# Fitting a nanobody to a plasmid maintenance killer protein

A protein surface that mixes small nonpolar side chains with charged ones poses a chemical problem: a binder has to cover the greasy parts without leaving a charge buried and unpaired. The plasmid maintenance system killer from Hyphomicrobiales presents such a site, built mostly from helices. All structures and outcomes here are computed predictions, and none comes from a binding experiment.

Target sequence: MIKTFKHQGLYELFYEGATAKIDKKMHARIIVRLDRLEQVASISELNLPGYDFHSLKGFKPTRYTIHVNGPWCITFEIEDGDVYNVDFEQYH

Starting nanobody: EVQLVESGGGLVQTGGSLRLSCTASGSISDFQFMGWYRQVPGTQYELVAGILNSGRTLYEDSVKGRFTISRDNAKNTLYLQMNSLKPEDTGMYYCAGLREDALPASWGQGTQVTVSS

Predicted structure:
Amino acid sequence: MIKTFKHQGLYELFYEGATAKIDKKMHARIIVRLDRLEQVASISELNLPGYDFHSLKGFKPTRYTIHVNGPWCITFEIEDGDVYNVDFEQYH
Amino acid sequence: EVQLVESGGGLVQTGGSLRLSCTASGSISDFQFMGWYRQVPGTQYELVAGILNSGRTLYEDSVKGRFTISRDNAKNTLYLQMNSLKPEDTGMYYCAGLREDALPASWGQGTQVTVSS
């Protein structure tokens, strides 16, 4: 389950289905990806086409990333099937 | 490619009801997200209601308690029950579906809803 968000726009998309803080063209893809994160039981379930799922170097605890659109990614931490500190970042 | 066709729009007076249908030419079980969007002239598209493959639903604040989204995978159809309609609900309503790995989303051609005062 998703427990915490760092990005208010992702919080609004997840609970309300809309936000002014993120370009509307990305909303549907973000909603789908957040729903996957809500349902995840193991990180291997995120190895999906188009997600480019991987860990980010240098983070403690380990942070992961999944691709959304262009440079934009959803980043997060996982502990015991729960998802924390969900953020929306440009990744280069 | 799956085609989406909306129907059920029309002219209705304030307080009335309409039921929109979105019929797909193939299986909708592959859509991880389906939604109804509306556009009022001079505005951007906005999500009215969405349903995820998990069964989780999302509603715009202005329609909560009045609109109900549902899907019937056996009939390859998405529905929007619209009750207590208001003039501000007037607009072109579009059905859209997003497969997780497909871009862009599949869209219908729209159905007009007009709510008179």
């Amino acid at each position: 389950m998703i427990k915490t968000f760092k990005h208010q726009g992702l919080y609004e998309l997840f609970y309300e289905g809309a936000t002014a803080k993120i370009d509307k063209k990305m909303h549907a893809r973000i909603i789908v990806r957040l729903d996957r994160l809500e349902q995840v039981a193991s990180i291997s379930e995120l190895n999906l086409p188009g997600y480019d799922f991987h860990s980010l170097k240098g983070f403690k605890p380990t942070r992961y990333t999944i691709h959304v659109n262009g440079p934009w990614c959803i980043t997060f931490e996982i502990e015991d099937g729960d998802v924390y500190n969900v953020d929306f970042e440009q990744y280069h | 490619e799956v085609q989406l066709v909306e129907s059920g729009g029309g002219l209705v007076q304030t307080g009335g009801s309409l039921r929109l249908s979105c019929t797909a030419s193939g299986s909708i079980s592959d859509f991880q997200f389906m939604g109804w969007y509306r556009q009022v002239p001079g505005t951007q598209y906005e999500l009215v209601a969405g349903i995820l493959n998990s069964g989780r639903t999302l509603y715009e604040d202005s329609v909560k308690g009045r609109f109900t989204i549902s899907r019937d995978n056996a009939k390859n159809t998405l529905y929007l029950q619209m009750n207590s309609l208001k003039p501000e609900d007037t607009g072109m309503y579009y059905c859209a579906g997003l497969r997780e790995d497909a871009l862009p989303a599949s869209w219908g051609q729209g159905t007009q809803v007009t709510v008179s005062s």

Residues are numbered sequentially along each chain, not by an antibody scheme. Each design is compared with the parent, meaning the best design so far.

## R56→F

In the nanobody's CDR2, R56 lies against target F14 and hydrogen-bonds to its backbone. What happens with an aromatic ring in its place?

Predicted affinity is far lower, and the nanobody has no reliable placement on the target. Phenylalanine's side chain cannot donate a hydrogen bond, which may explain the loss.

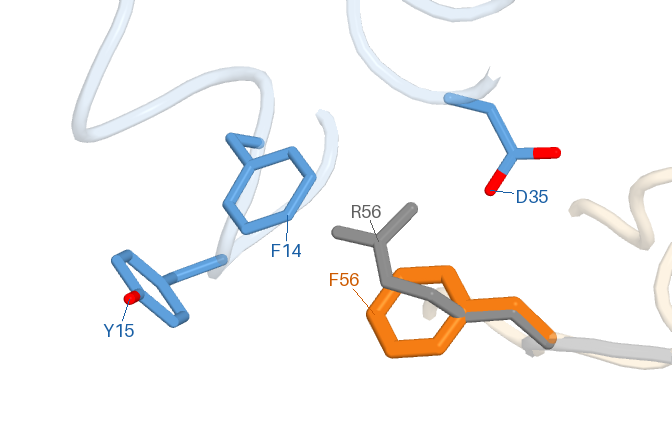
R56→F laid onto the parent's pose, with the old side chain gray, the new one orange and target F14, Y15 and D35 blue. In every panel, a dashed line is a polar contact in that particular model; the text follows the consensus of the predictions, so the two can differ.

## R56→S

Can a small polar serine stand in for R56 beside target F14?

This edit is also predicted to diminish binding sharply, leaving the complex uncertain. Serine can donate a hydrogen bond but is short, so the two designs suggest a need for arginine's reach together with its polar, charged tip.

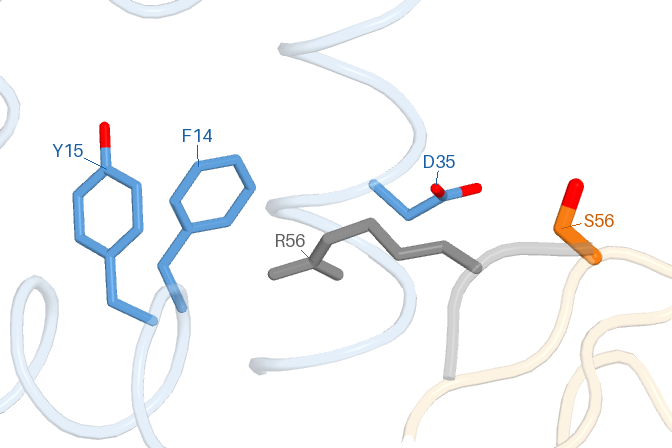
R56→S near target F14, Y15 and D35.

## Q32→Y

Q32 in CDR1 rests on target V32. How does the broader tyrosine fare?

The modelled interaction gets weaker. No dependable arrangement emerges, so crowding by the ring is only a possible explanation.

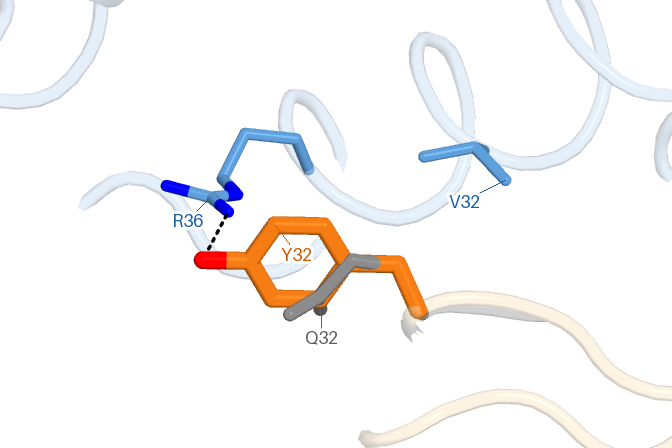
Q32→Y near target V32 and R36.

## E100→Y/D101→L

In CDR3, E100 touches target V32, forms a salt bridge with target R36 and hydrogen-bonds to target Y51. Its neighbour D101 touches target P49. What follows when both acids become larger, uncharged residues?

Predicted affinity falls steeply, and the new contacts cannot be assigned with confidence. Lost charge or added bulk at either position could be responsible.

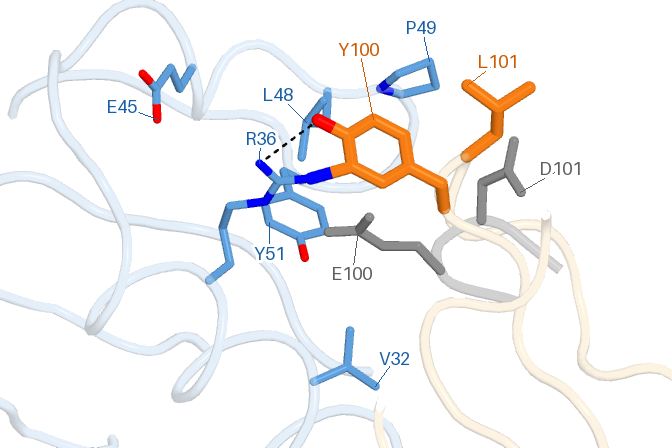
E100→Y/D101→L with target V32, R36, P49 and Y51.

## E100→S

What if E100 alone, the partner of target R36 and Y51, shrinks to serine?

Predicted affinity is about the same, and the parent stays. S100 makes no lasting contact, and nanobody L103 loses its contact with target R29. The salt bridge seems dispensable, so the previous loss more likely involves the tyrosine, the edit at 101, or both.

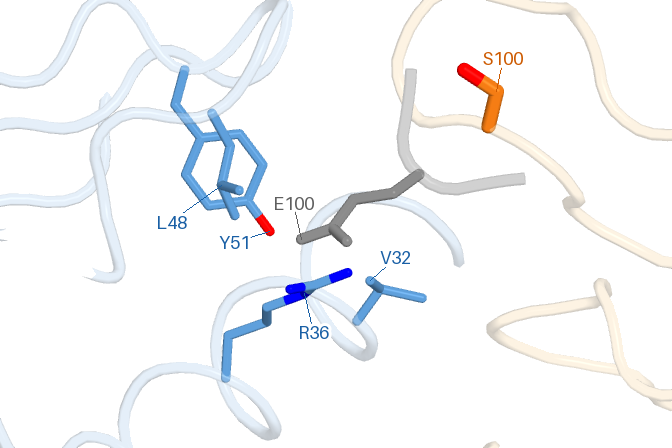
E100→S with target V32, R36, L48 and Y51.

## F33→L

F33 in CDR1 covers target A28, I31 and V32. How does the smaller leucine suit this nonpolar patch?

The edit is predicted to boost binding and is carried forward. L33 only grazes the same residues. In the framework, E46 gains a salt bridge with target K24, while Y45 loses its backbone hydrogen bond to that lysine. Nanobody L47 and L98 also lose contact with target G17 and R29, respectively. A smaller nonpolar side chain may let the whole nanobody settle more favorably.

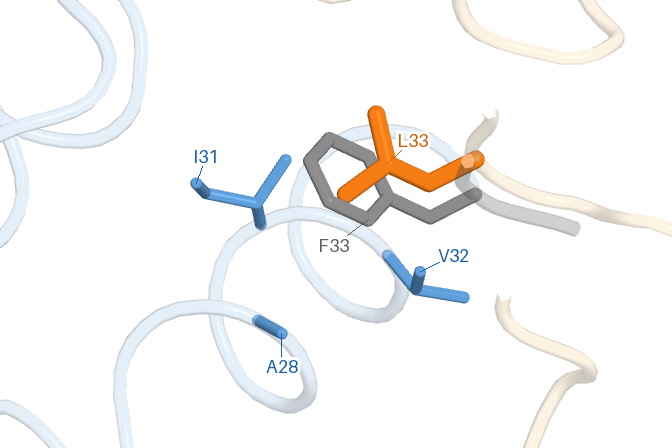
F33→L with target A28, I31 and V32.

## L103→E/A105→L

Neither L103 nor A105 in CDR3 consistently touches the target in this parent. What do an acid and a longer nonpolar side chain do here?

The modelled interaction gets much stronger, and this design becomes the parent. L105 reaches target A28, while E103 has no regular partner. Nanobody L52 and L98 also pick up contacts with target V32 and R29, respectively. Wider coverage of the helix is a plausible cause, though the two edits' effects cannot be separated.

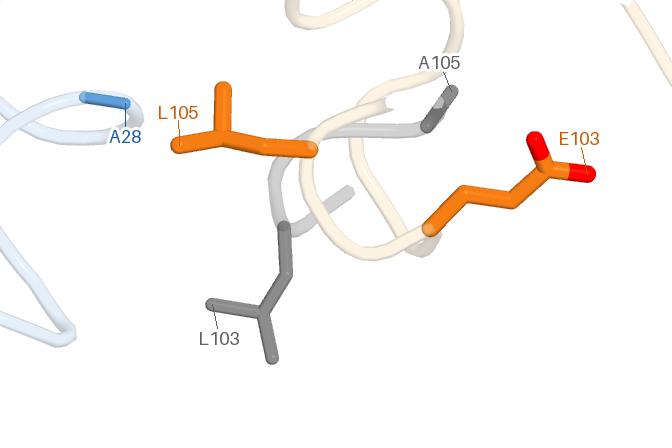
L103→E/A105→L near target A28, with the old binder laid onto the new pose.

## L33→R/S54→Q

Nanobody L33 now sits on target A28 and I31, while S54 in CDR2 hydrogen-bonds to target D35 and touches target Q39. How do longer polar side chains compare?

Predicted affinity is lower, and the nanobody docks differently. R33 touches target I31, pairs with target D35 and hydrogen-bonds to the backbone of target F14. Q54 contacts target Q39, bonding to it through its own backbone. These new bonds may not repay the cost of burying polar groups and losing serine's bond.

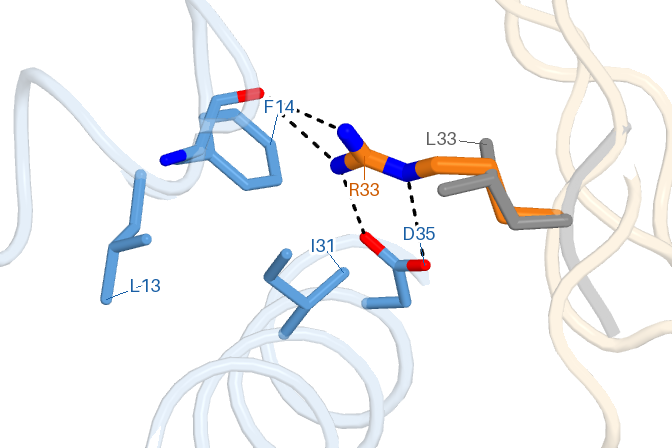
L33→R with target L13, F14, I31 and D35, the old binder laid onto the new pose.

## N53→S

N53 in CDR2 has no persistent target contact. Does serine make a difference?

The modelled interaction is essentially unchanged, so the parent is kept. S53 finds no partner either, which probably explains the indifference.

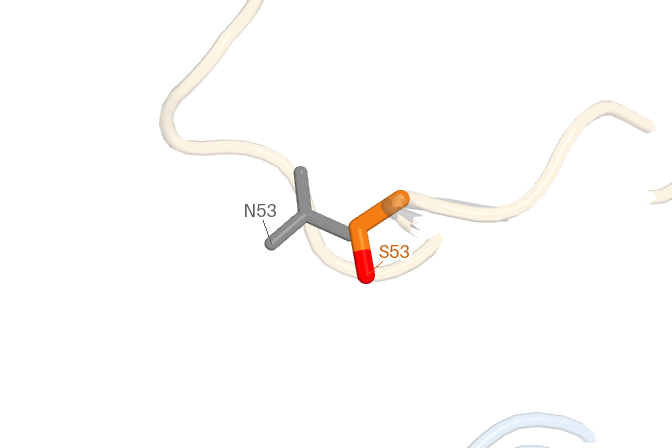
N53→S, with no target residue near enough to draw.

## L52→A/L58→F

In CDR2, L52 lies on target I31, V32 and D35, and L58 meets target Y15, G17 and I31. What comes of shrinking one leucine and enlarging the other?

The pair is predicted to diminish binding greatly. A52 retains only target D35, F58 touches target E16, G17 and I31, and the backbone of nanobody S54 gains a hydrogen bond to target D35. Lost nonpolar contact at 52 is a likely cost, although the ring at 58 may contribute.

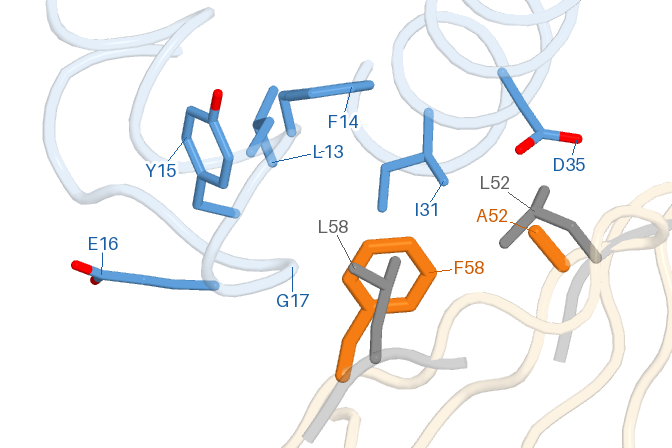
L52→A/L58→F with target Y15, E16, G17, I31 and D35.

## L52→R/R56→S

In this parent, R56 adds a salt bridge with target D35 to its hold on target F14, while L52 spans target I31, V32 and D35. Can the arginine move from 56 to 52?

Predicted affinity is much lower, with no well-defined complex. R56→S was already costly alone in the starting design, and a charge against the nonpolar patch may add to the penalty.

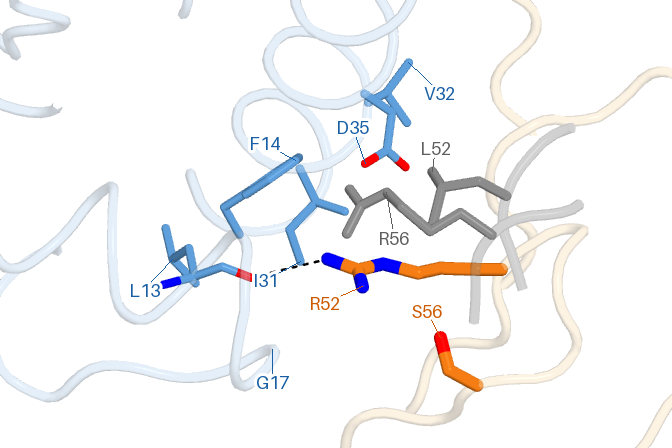
L52→R/R56→S with target F14, I31, V32 and D35.

## P104→G

P104 in CDR3 makes no sustained contact with the target. Does exchanging rigid proline for flexible glycine matter?

Predicted affinity is higher, and the edit joins the parent. G104 has no regular partner either, but framework D61 no longer sits near the like charge of target E16. A freer loop might allow that adjustment, though direct contacts do not explain the gain.

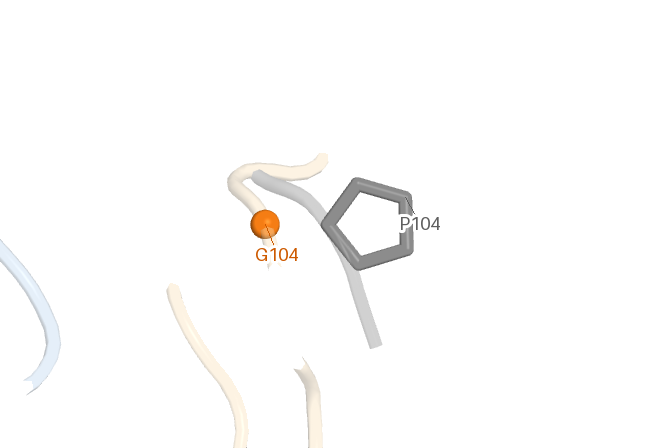
P104→G, with no target residue within drawing distance.

## Q32→N

Nanobody Q32 still leans on target V32. What if its side chain is one carbon shorter?

Predicted binding holds level, and the parent keeps Q32. N32 touches the same valine, suggesting that either modest amide fits where tyrosine does less well.

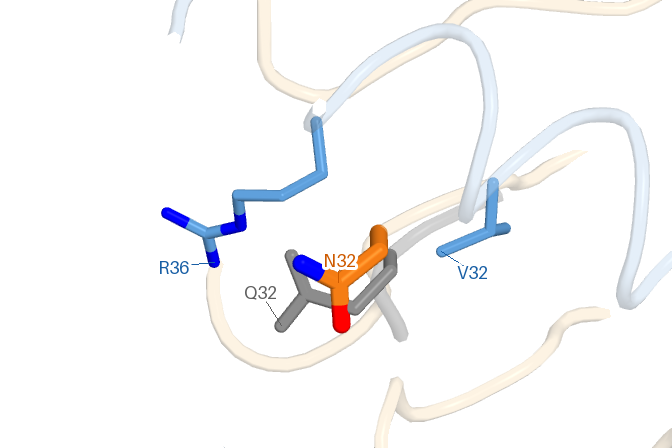
Q32→N near target V32 and R36.

## L98→I/L105→V

In CDR3, L98 covers target A28, R29 and V32, and L105 shares target A28. How do side chains that branch nearer the backbone perform?

The modelled interaction gets far weaker. I98 loses target V32, V105 keeps no stable contact, and nanobody S54 parts from target Q39. Leucine's reach and shape appear to matter at one or both positions.

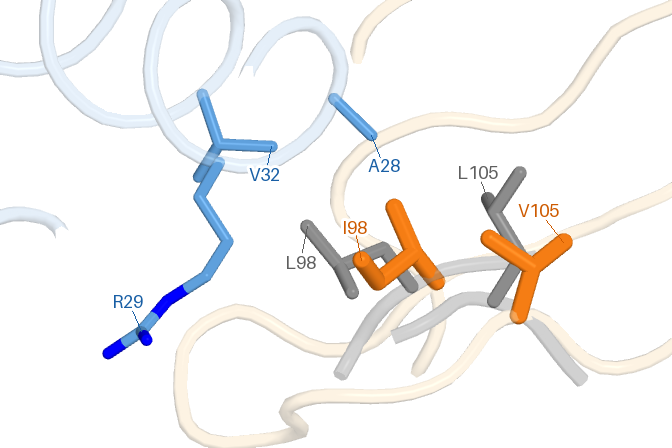
L98→I/L105→V with target A28, R29 and V32.

## L33→V/L58→R

Nanobody L33 touches target A28 and I31, while L58 touches target G17 and I31. What results from shortening the first and charging the second?

Predicted affinity drops a long way, and the docking becomes uncertain. Valine may be too short, or arginine poorly suited to these nonpolar neighbours.

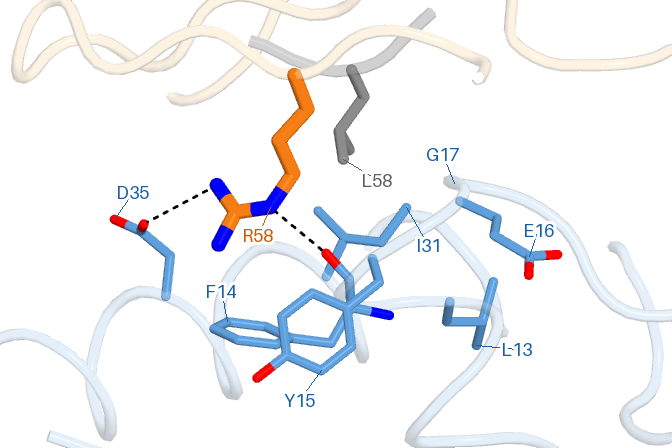
L58→R with target F14, E16, G17, I31 and D35.

## S54→Q

Nanobody S54 hydrogen-bonds to target D35 and touches target Q39. What does glutamine do as the only edit?

It is predicted to diminish binding. Q54 keeps the contact with target Q39 but lacks the bond to target D35, and nanobody L47 replaces L58 against target G17. Serine's short hydroxyl probably suits the aspartate better, which may also account for part of the L33→R/S54→Q loss.

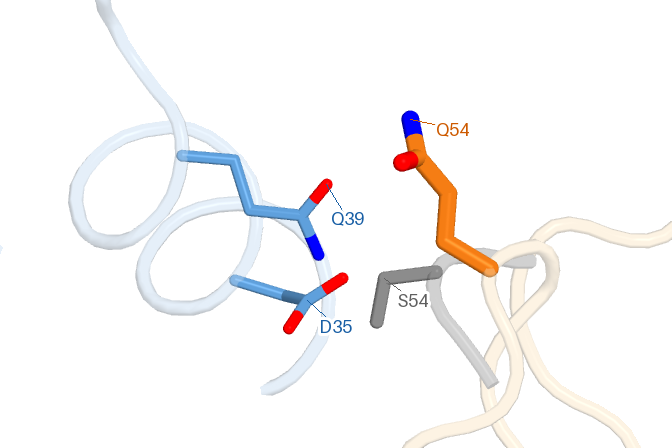
S54→Q with target D35 and Q39.

## What this target wants from a binder

The best design carries F33→L/L103→E/P104→G/A105→L. Its predicted affinity is far higher than that of the start, and its interface is modelled with confidence.

Final sequence: EVQLVESGGGLVQTGGSLRLSCTASGSISDFQLMGWYRQVPGTQYELVAGILNSGRTLYEDSVKGRFTISRDNAKNTLYLQMNSLKPEDTGMYYCAGLREDAEGLSWGQGTQVTVSS

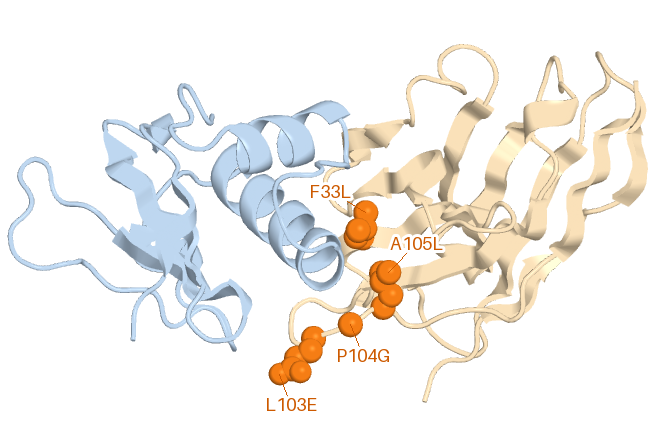
The final complex, with the target pale blue, the nanobody pale orange and side chains that differ from the start as orange spheres.

The predictions favor nonpolar cover over target A28, I31 and V32, supplied by nanobody leucines 33, 52, 58, 98 and 105. Leucine is preferred to phenylalanine at 33. Every design that replaces any of these leucines has lower predicted affinity, although each contains two edits.

Beside this patch, they favor a long, positive R56 reaching target D35 and the backbone of target F14, and a small S54 bonding to the same aspartate. Framework E46 pairs with target K24, and the backbone of nanobody A102 bonds to target R29, but neither position is tested directly. Glycine is favored over proline at 104, while N32, S53 and S100 are each tolerated in the nanobody.

The predictions argue against replacing R56, enlarging S54 or putting tyrosine at nanobody position 32. Less certainly, they discourage bulky uncharged residues at 100 and 101 together, and short or charged side chains over the target's nonpolar patch.